# Designing a minibinder against a copper amine oxidase-like domain

The target was a copper amine oxidase-like domain-containing protein from Bacillaceae.

Target sequence: MNQGYDTGVLLEEIYVFEIGDNRFGEVIVDNPLAVVLKNAKTSLTPTEVKLSIGDKHYIVDLRTLGIKPENVFKDIFFGGIIEYEVENNNLIARLAAQVSPSYSIGEVIIIYEYRDRMYQAKFVDFHPYK

Starting minibinder sequence: RRDYDAEKENFYLQEVDDNTIVFVATRNREDRQRFHMQIREMLEEIFREDGKKDPRTVVEEVRRRLIRLRKRARFFLRRD

Computed backbone of the complex, before any changes:
Amino acid sequence: MNQGYDTGVLLEEIYVFEIGDNRFGEVIVDNPLAVVLKNAKTSLTPTEVKLSIGDKHYIVDLRTLGIKPENVFKDIFFGGIIEYEVENNNLIARLAAQVSPSYSIGEVIIIYEYRDRMYQAKFVDFHPYK
Amino acid sequence: RRDYDAEKENFYLQEVDDNTIVFVATRNREDRQRFHMQIREMLEEIFREDGKKDPRTVVEEVRRRLIRLRKRARFFLRRD
């Protein structure tokens, strides 16, 4: 039985530091899984997955993916592959959206902004795989 | 997907801007905690050694000290 970090899974952790004159401090980053769970509405059945973030809606027909109905999770699982990167001076988290132990339909992307001495989500979006 | 080996932990240093650095560490919670402590210790040493340090100088010194650690994929591997 696989949980999010067991099957080709990548769970990264970040440590962020601000460097000032003659001192440094560690900066908190909002937990990416909590961000996704607060910003996304999801439903998952053996034949269909729906994901809504803000005004955007994604519907995927699982029947075309060759996934056995009994292997489909009860809801999308975001805790299995979490990656961080810096792009264009933005801190970014990418969370795979898994519908079964062996299938992800895309990634939720979090672009963080520095606000109130911490990194908080500025923008949350979903990028489907082809 | 990054090229990770389950028996090797990877970490990366990235800069968000002149004042902000990010260390990314992979799975293995115990080794991530050890890496976290080592980063804090390294930064404390840097700030103890001289007078004023500007952010750019600190980042350069961090990069130099990371060379003394093993390659990112093998920083906290132990031989059993």

All structures here were predicted, and every binding outcome was computed from their interfaces rather than measured.

## The first helix and the loops

The first candidate put tyrosine in place of the binder's Leu43, and it ranked far lower than the starting design. Leu43, in the first helix, had rested against the target's Phe17 and Phe24. With tyrosine, the binder could not be placed on the target with confidence. A larger, rigid ring tipped with a hydroxyl may have fitted poorly against these two nonpolar side chains.

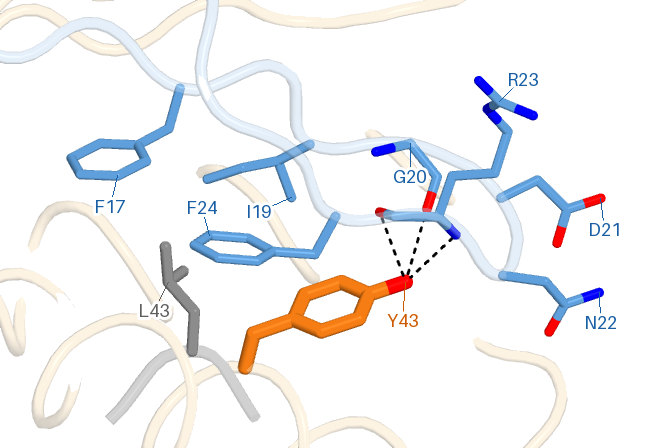
Tyrosine in place of Leu43 near the target's Phe17 and Phe24, with the old side chain gray, the new one orange and target residues blue. Only one of the repeated predictions is pictured each time, with dashes for its possible hydrogen bonds; a bond that most other predictions lack is treated as absent in the text.

Lysine in place of Arg2, in the binder's N-terminal loop, left predicted affinity about the same. The arginine had formed a salt bridge with the target's Glu12 and a hydrogen bond to the backbone of its Tyr84. Lysine kept the positive charge but made no lasting contact, which suggests that these links from the end of the chain contributed little.

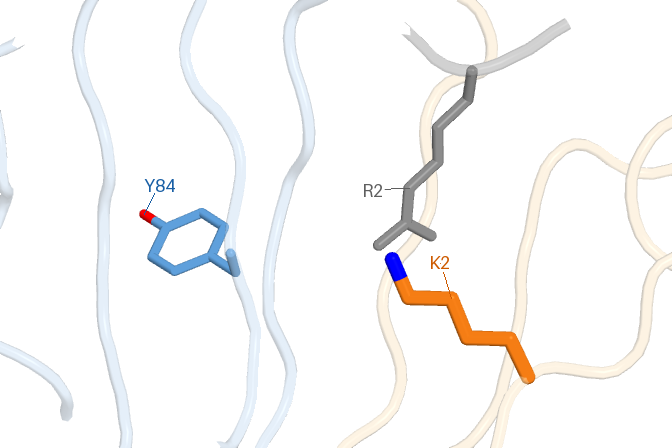
Lysine in place of Arg2 near the target's Tyr84, with the old binder laid onto the new pose.

With tyrosine in place of Arg32, in the binder's first helix, the ranking hardly moved. Both residues lay against the target's Glu13 and hydrogen-bonded to its Tyr15 through their own backbone. Tyrosine added a hydrogen bond to the backbone of the target's Leu11, without evident benefit. The positive charge seemed dispensable here, and the starting design remained the running best.

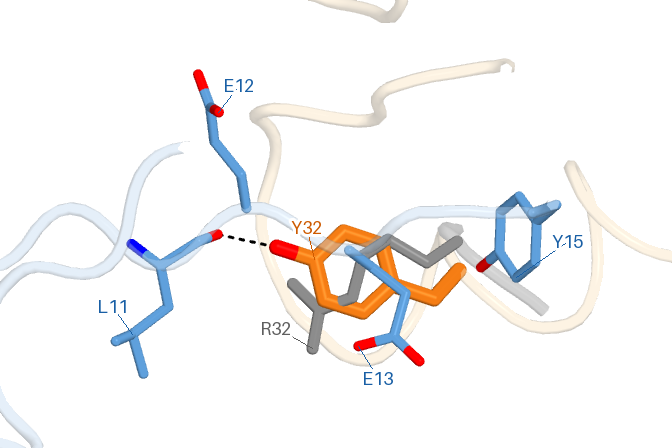
Tyrosine in place of Arg32, shown with the target's Leu11, Glu13 and Tyr15.

Glycine in place of Thr26, in the loop after the binder's second strand, raised predicted affinity. Threonine had leaned on the target's Leu10, whereas glycine only grazed its Leu11 and Glu12. Elsewhere, the binder's Tyr12 gained a hydrogen bond to the backbone of the target's Tyr84. Glycine can adopt backbone angles that a branched residue cannot, so it may have let the neighboring structure settle more comfortably. This candidate became the running best, and Gly26 was carried forward.

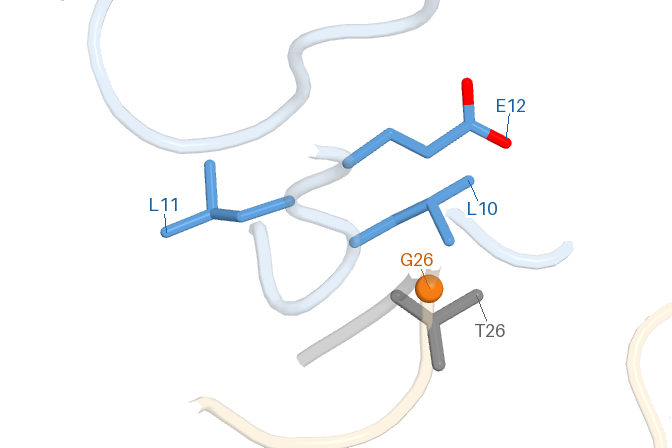
Glycine in place of Thr26, shown with the target's Leu10, Leu11 and Glu12.

## The paired strand and its surroundings

A candidate with valine in place of Ile21 was inferior to the running best by the score. This position lay in the binder's second strand, which paired with a target strand through backbone hydrogen bonds. The bond to the target's Phe17 survived the mutation, so the contacts did not explain the decline. Valine is one carbon smaller and may have filled the nearby space less completely.

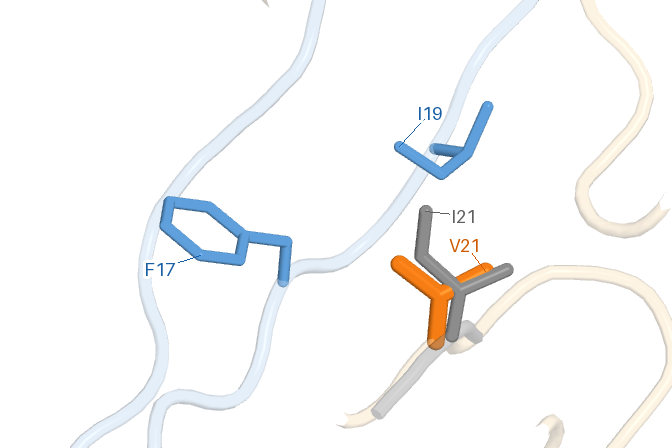
Valine in place of Ile21, shown with the target's Phe17 and Ile19.

Predicted affinity fell steeply with valine in place of the binder's Leu43. Where leucine had met the target's Phe17 and Phe24, valine yielded no reliable model of the complex. It is nonpolar too, but shorter and less favorable in a helix. Since a larger residue had also ranked far lower, the site appeared to depend on leucine's particular size and shape.

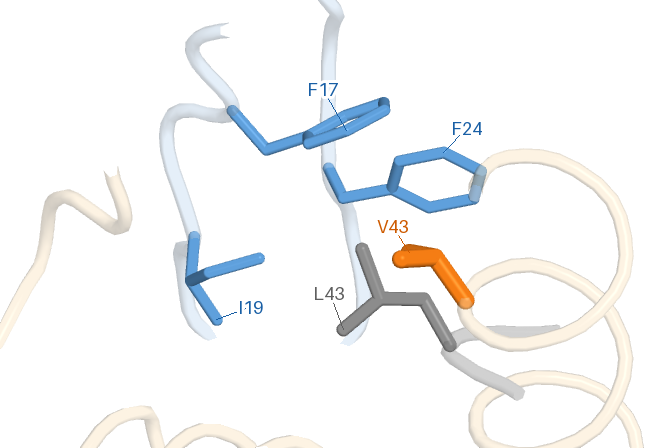
Valine in place of Leu43, shown with the target's Phe17, Ile19 and Phe24.

Lysine in place of the binder's Arg2, now alongside Gly26, ranked about level with the running best. This time lysine preserved the salt bridge to the target's Glu12 and also hydrogen-bonded to the backbone of its Tyr84, while the binder's Tyr12 lost its bond to that same residue. Lysine had thus made little difference whether or not it held the target, and Arg2 stayed.

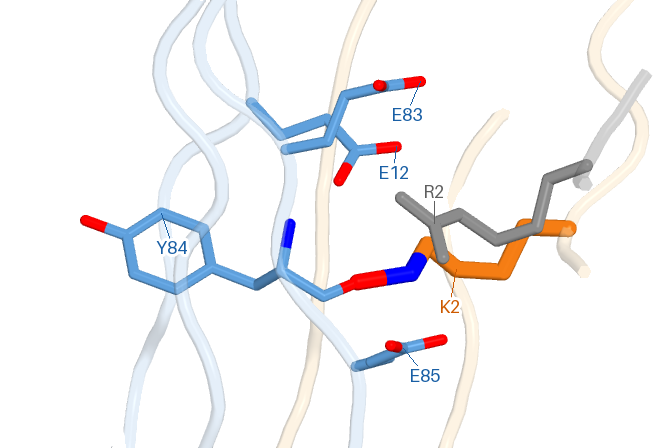
Lysine in place of Arg2, shown with the target's Glu12 and Tyr84.

Lysine in place of the binder's Ile21 was predicted to destabilize the complex. The backbone hydrogen bond to the target's Phe17 disappeared, and the lysine instead lay along the target's Val16, Glu18 and Tyr119, forming a salt bridge with Glu18. The binder shifted: its Phe23 picked up the target's Ile14, Val16 and Val86, while its Gln14 and Val16 let go of Val86. The new charge pair apparently did not compensate for disturbing the strand pairing.

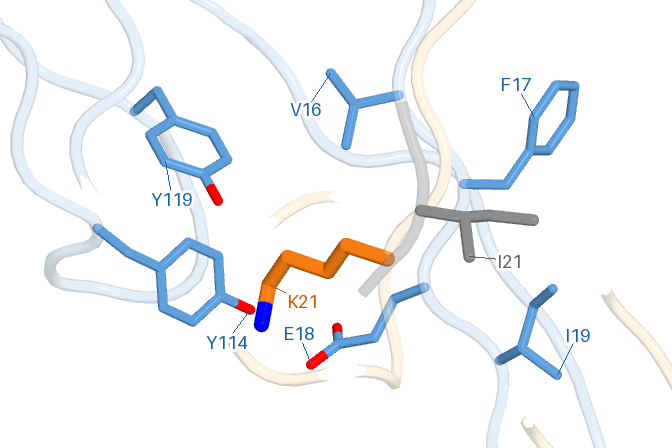
Lysine in place of Ile21, shown with the target's Val16, Phe17, Glu18 and Tyr119.

Histidine in place of Phe47, in the binder's first helix, made no appreciable difference to the ranking. Phenylalanine had covered the target's Asn22, Arg23 and Phe24. The smaller, more polar ring kept only Phe24, and the binder's Glu44 lost touch with that residue. A ring against Phe24 may have been enough at this edge of the interface, but the mutation was not kept.

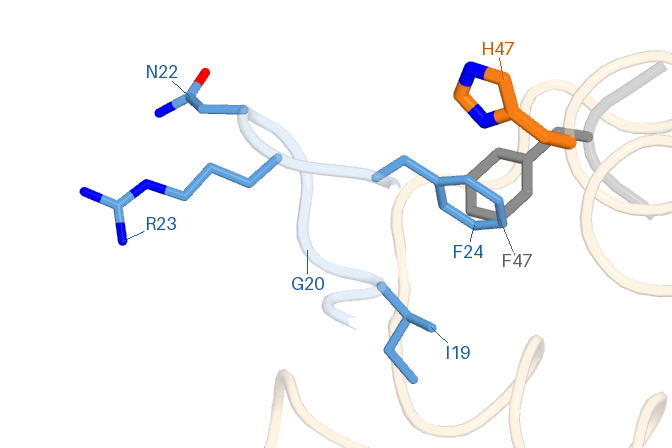
Histidine in place of Phe47, shown with the target's Asn22, Arg23 and Phe24.

The candidate with isoleucine in place of Val24, in the binder's second strand, ranked higher than the running best. Valine had sat against the target's Glu12, Ile14 and Tyr84, and isoleucine retained these while extending to Glu85. It has the same branching near the backbone that suits valine to a strand, and its extra carbon probably filled the space better. The binder's Tyr12 lost its hydrogen bond to the target's Tyr84, so that bond was not required for a higher rank. The new running best carried both Gly26 and Ile24.

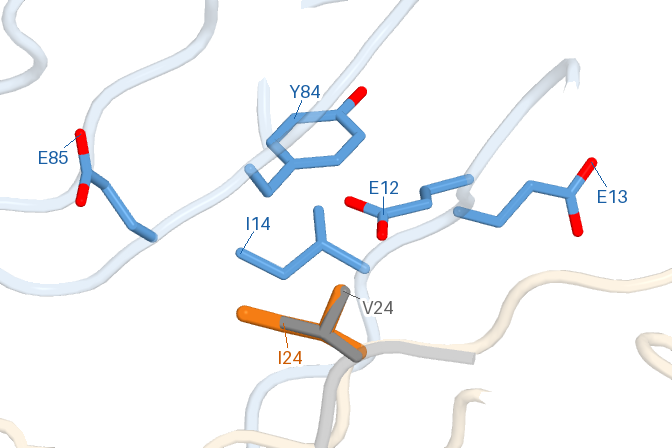
Isoleucine in place of Val24, shown with the target's Glu12, Ile14, Tyr84 and Glu85.

## The helix face and the strand ends

Arginine in place of His36, in the binder's first helix, lowered predicted affinity. Histidine had nestled against the target's Tyr15 and Glu26 and hydrogen-bonded to the glutamate. Arginine still touched Tyr15, but traded the packing and hydrogen bond at Glu26 for a salt bridge. The binder's Arg40 already paired with Glu26, so another long, positive side chain may have offered less than a compact ring.

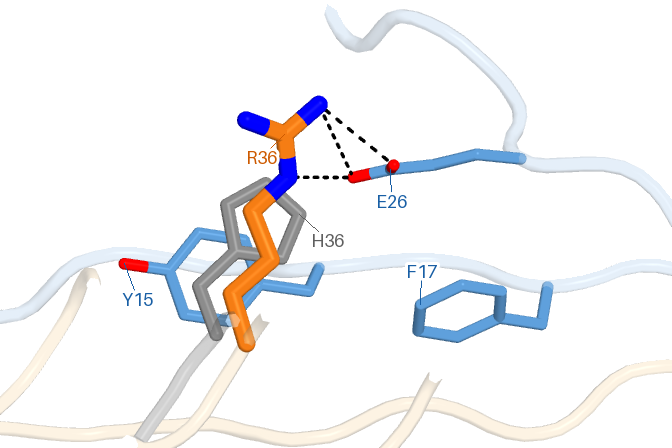
Arginine in place of His36, shown with the target's Tyr15, Phe17 and Glu26.

With asparagine in place of Thr20, at the start of the binder's second strand, the design ranked worse. Threonine had only brushed the target's Val16, Phe17, Glu18 and Tyr119. Asparagine pressed against Val16 and hydrogen-bonded to Tyr119, which the binder's own Val16 now touched as well. However, the binder's Ile24 no longer reached the target's Glu85. That loss, or asparagine's weaker preference for strands, may have outweighed the additions.

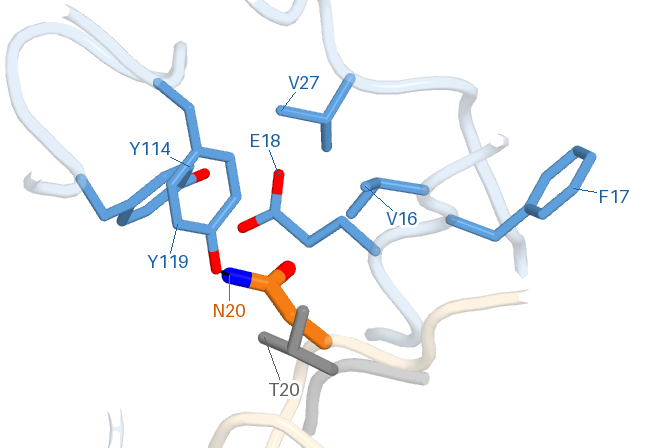
Asparagine in place of Thr20, shown with the target's Val16, Glu18 and Tyr119.

Lysine in place of the binder's Ile21, this time with Ile24 present, was far inferior by the score. Isoleucine had provided the backbone bond to the target's Phe17 and here also rested on its Ile19. Lysine gave up both, lying against the target's Val16, Glu18, Tyr114 and Tyr119 and again forming a salt bridge with Glu18.

The binder moved, and its strand pairing slipped by one residue. Its Thr20 took over from Asn19 as the backbone partner of the target's Ile19, and its Val22 paired with the target's Phe17 while leaving Ile14 and Val16. Because neighboring side chains in a strand point in opposite directions, such a slip changes which ones face each surface. Taken with the valine result, this suggested that position 21 needed a nonpolar side chain with enough bulk.

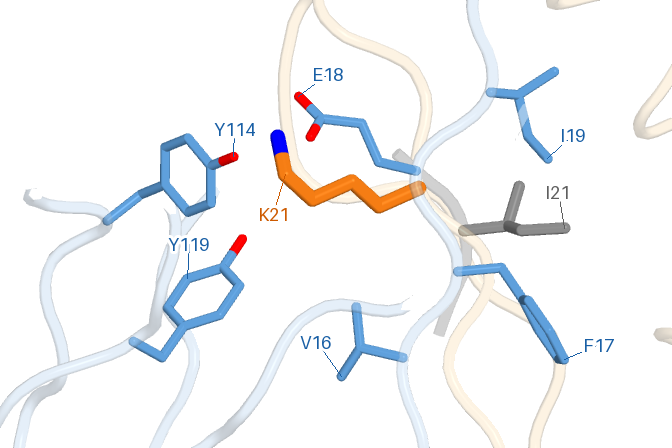
Lysine in place of Ile21, shown with the target's Phe17, Glu18, Ile19, Tyr114 and Tyr119.

Proline in place of Glu44, in the binder's first helix, ranked lower than the running best. Like glutamate, it touched the target's Phe24, but the binder's Arg40 came away from the target's Phe17, and Val58 in the second helix came away from the target's Ile19. Proline lacks the backbone hydrogen needed for regular helical bonding, so a distorted helix could explain these more distant losses.

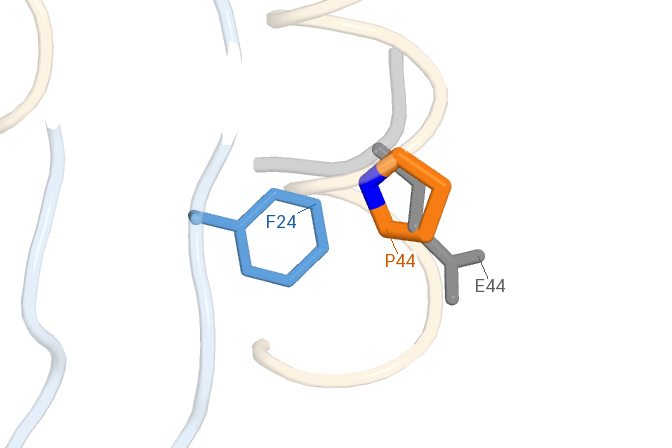
Proline in place of Glu44, shown with the target's Phe24.

Predicted affinity was essentially unchanged by isoleucine in place of Ala25, at the end of the binder's second strand. The backbone hydrogen bond to the target's Glu13 persisted. The larger side chain reached the target's Tyr15, but the binder's Phe23 stopped packing there, so one nonpolar contact seems simply to have replaced another. Ala25 was retained.

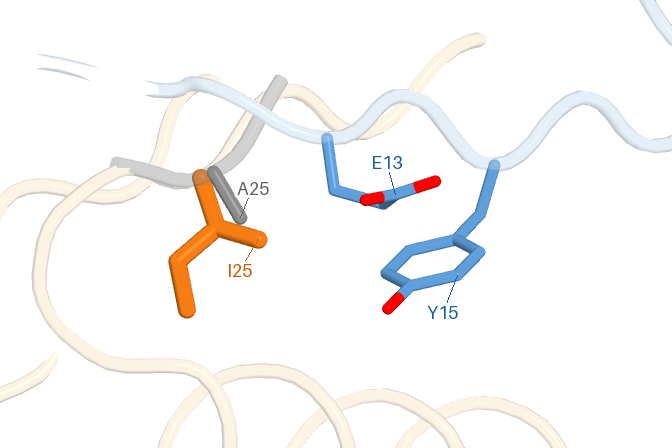
Isoleucine in place of Ala25, shown with the target's Glu13 and Tyr15.

Glutamine in place of the binder's Leu43 brought a large fall in predicted affinity. Leucine's packing against the target's Phe17 and Phe24 gave way to a complex that could not be modelled confidently. Glutamine is close to leucine in size and suits a helix, but its polar amide would probably lack hydrogen-bond partners there. Together with tyrosine and valine, it pointed to a need for both the right shape and a nonpolar surface.

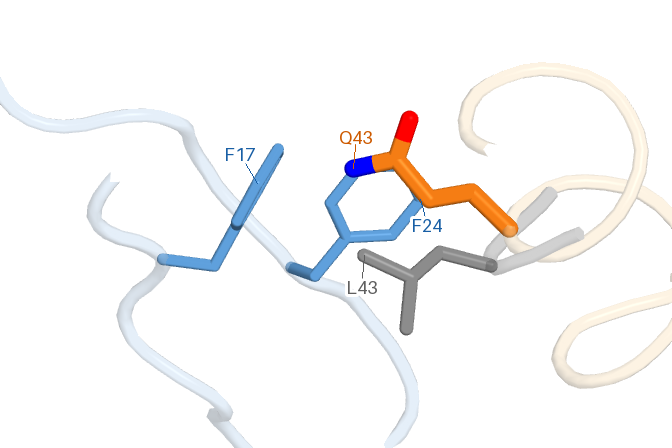
Glutamine in place of Leu43 near the target's Phe17 and Phe24, with the variant laid onto the earlier design's pose.

## The interface as a whole

The best design overall had glycine in place of Thr26 and isoleucine in place of Val24. It ranked far higher than the starting design, and its interface was predicted with confidence.

Final sequence: RRDYDAEKENFYLQEVDDNTIVFIAGRNREDRQRFHMQIREMLEEIFREDGKKDPRTVVEEVRRRLIRLRKRARFFLRRD

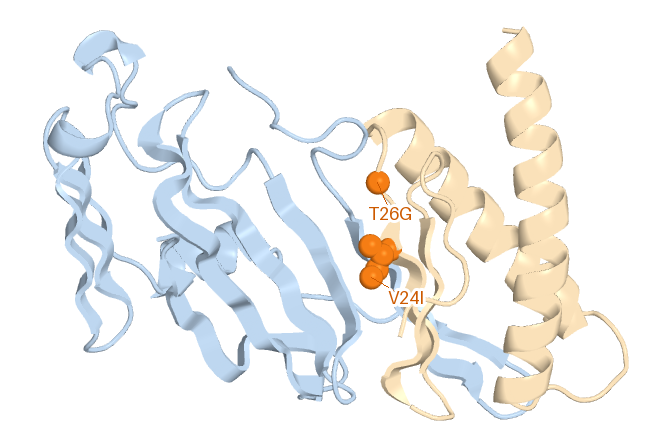
The whole final complex, with the target pale blue, the binder pale orange and the side chains that differ from the start as orange spheres.

The predictions favored a binder strand paired in register with the target, with binder residues 19, 21, 23 and 25 bonding through the backbone to the target's Ile19, Phe17, Tyr15 and Glu13. Along this stretch, they preferred isoleucine at binder positions 21 and 24, threonine over asparagine at 20, and glycine over threonine in the loop at 26.

On the binder's helix, they favored leucine at 43 against the target's Phe17 and Phe24, the most sensitive position tested, and histidine over arginine at 36 beside the target's Tyr15 and Glu26. Binder positions 2, 25, 32 and 47 tolerated the alternatives tried. The changes to avoid, by these predictions, were a bulkier, shorter or polar residue at 43, proline within the helix, and a new salt bridge or hydrogen bond gained at the expense of existing packing or strand pairing.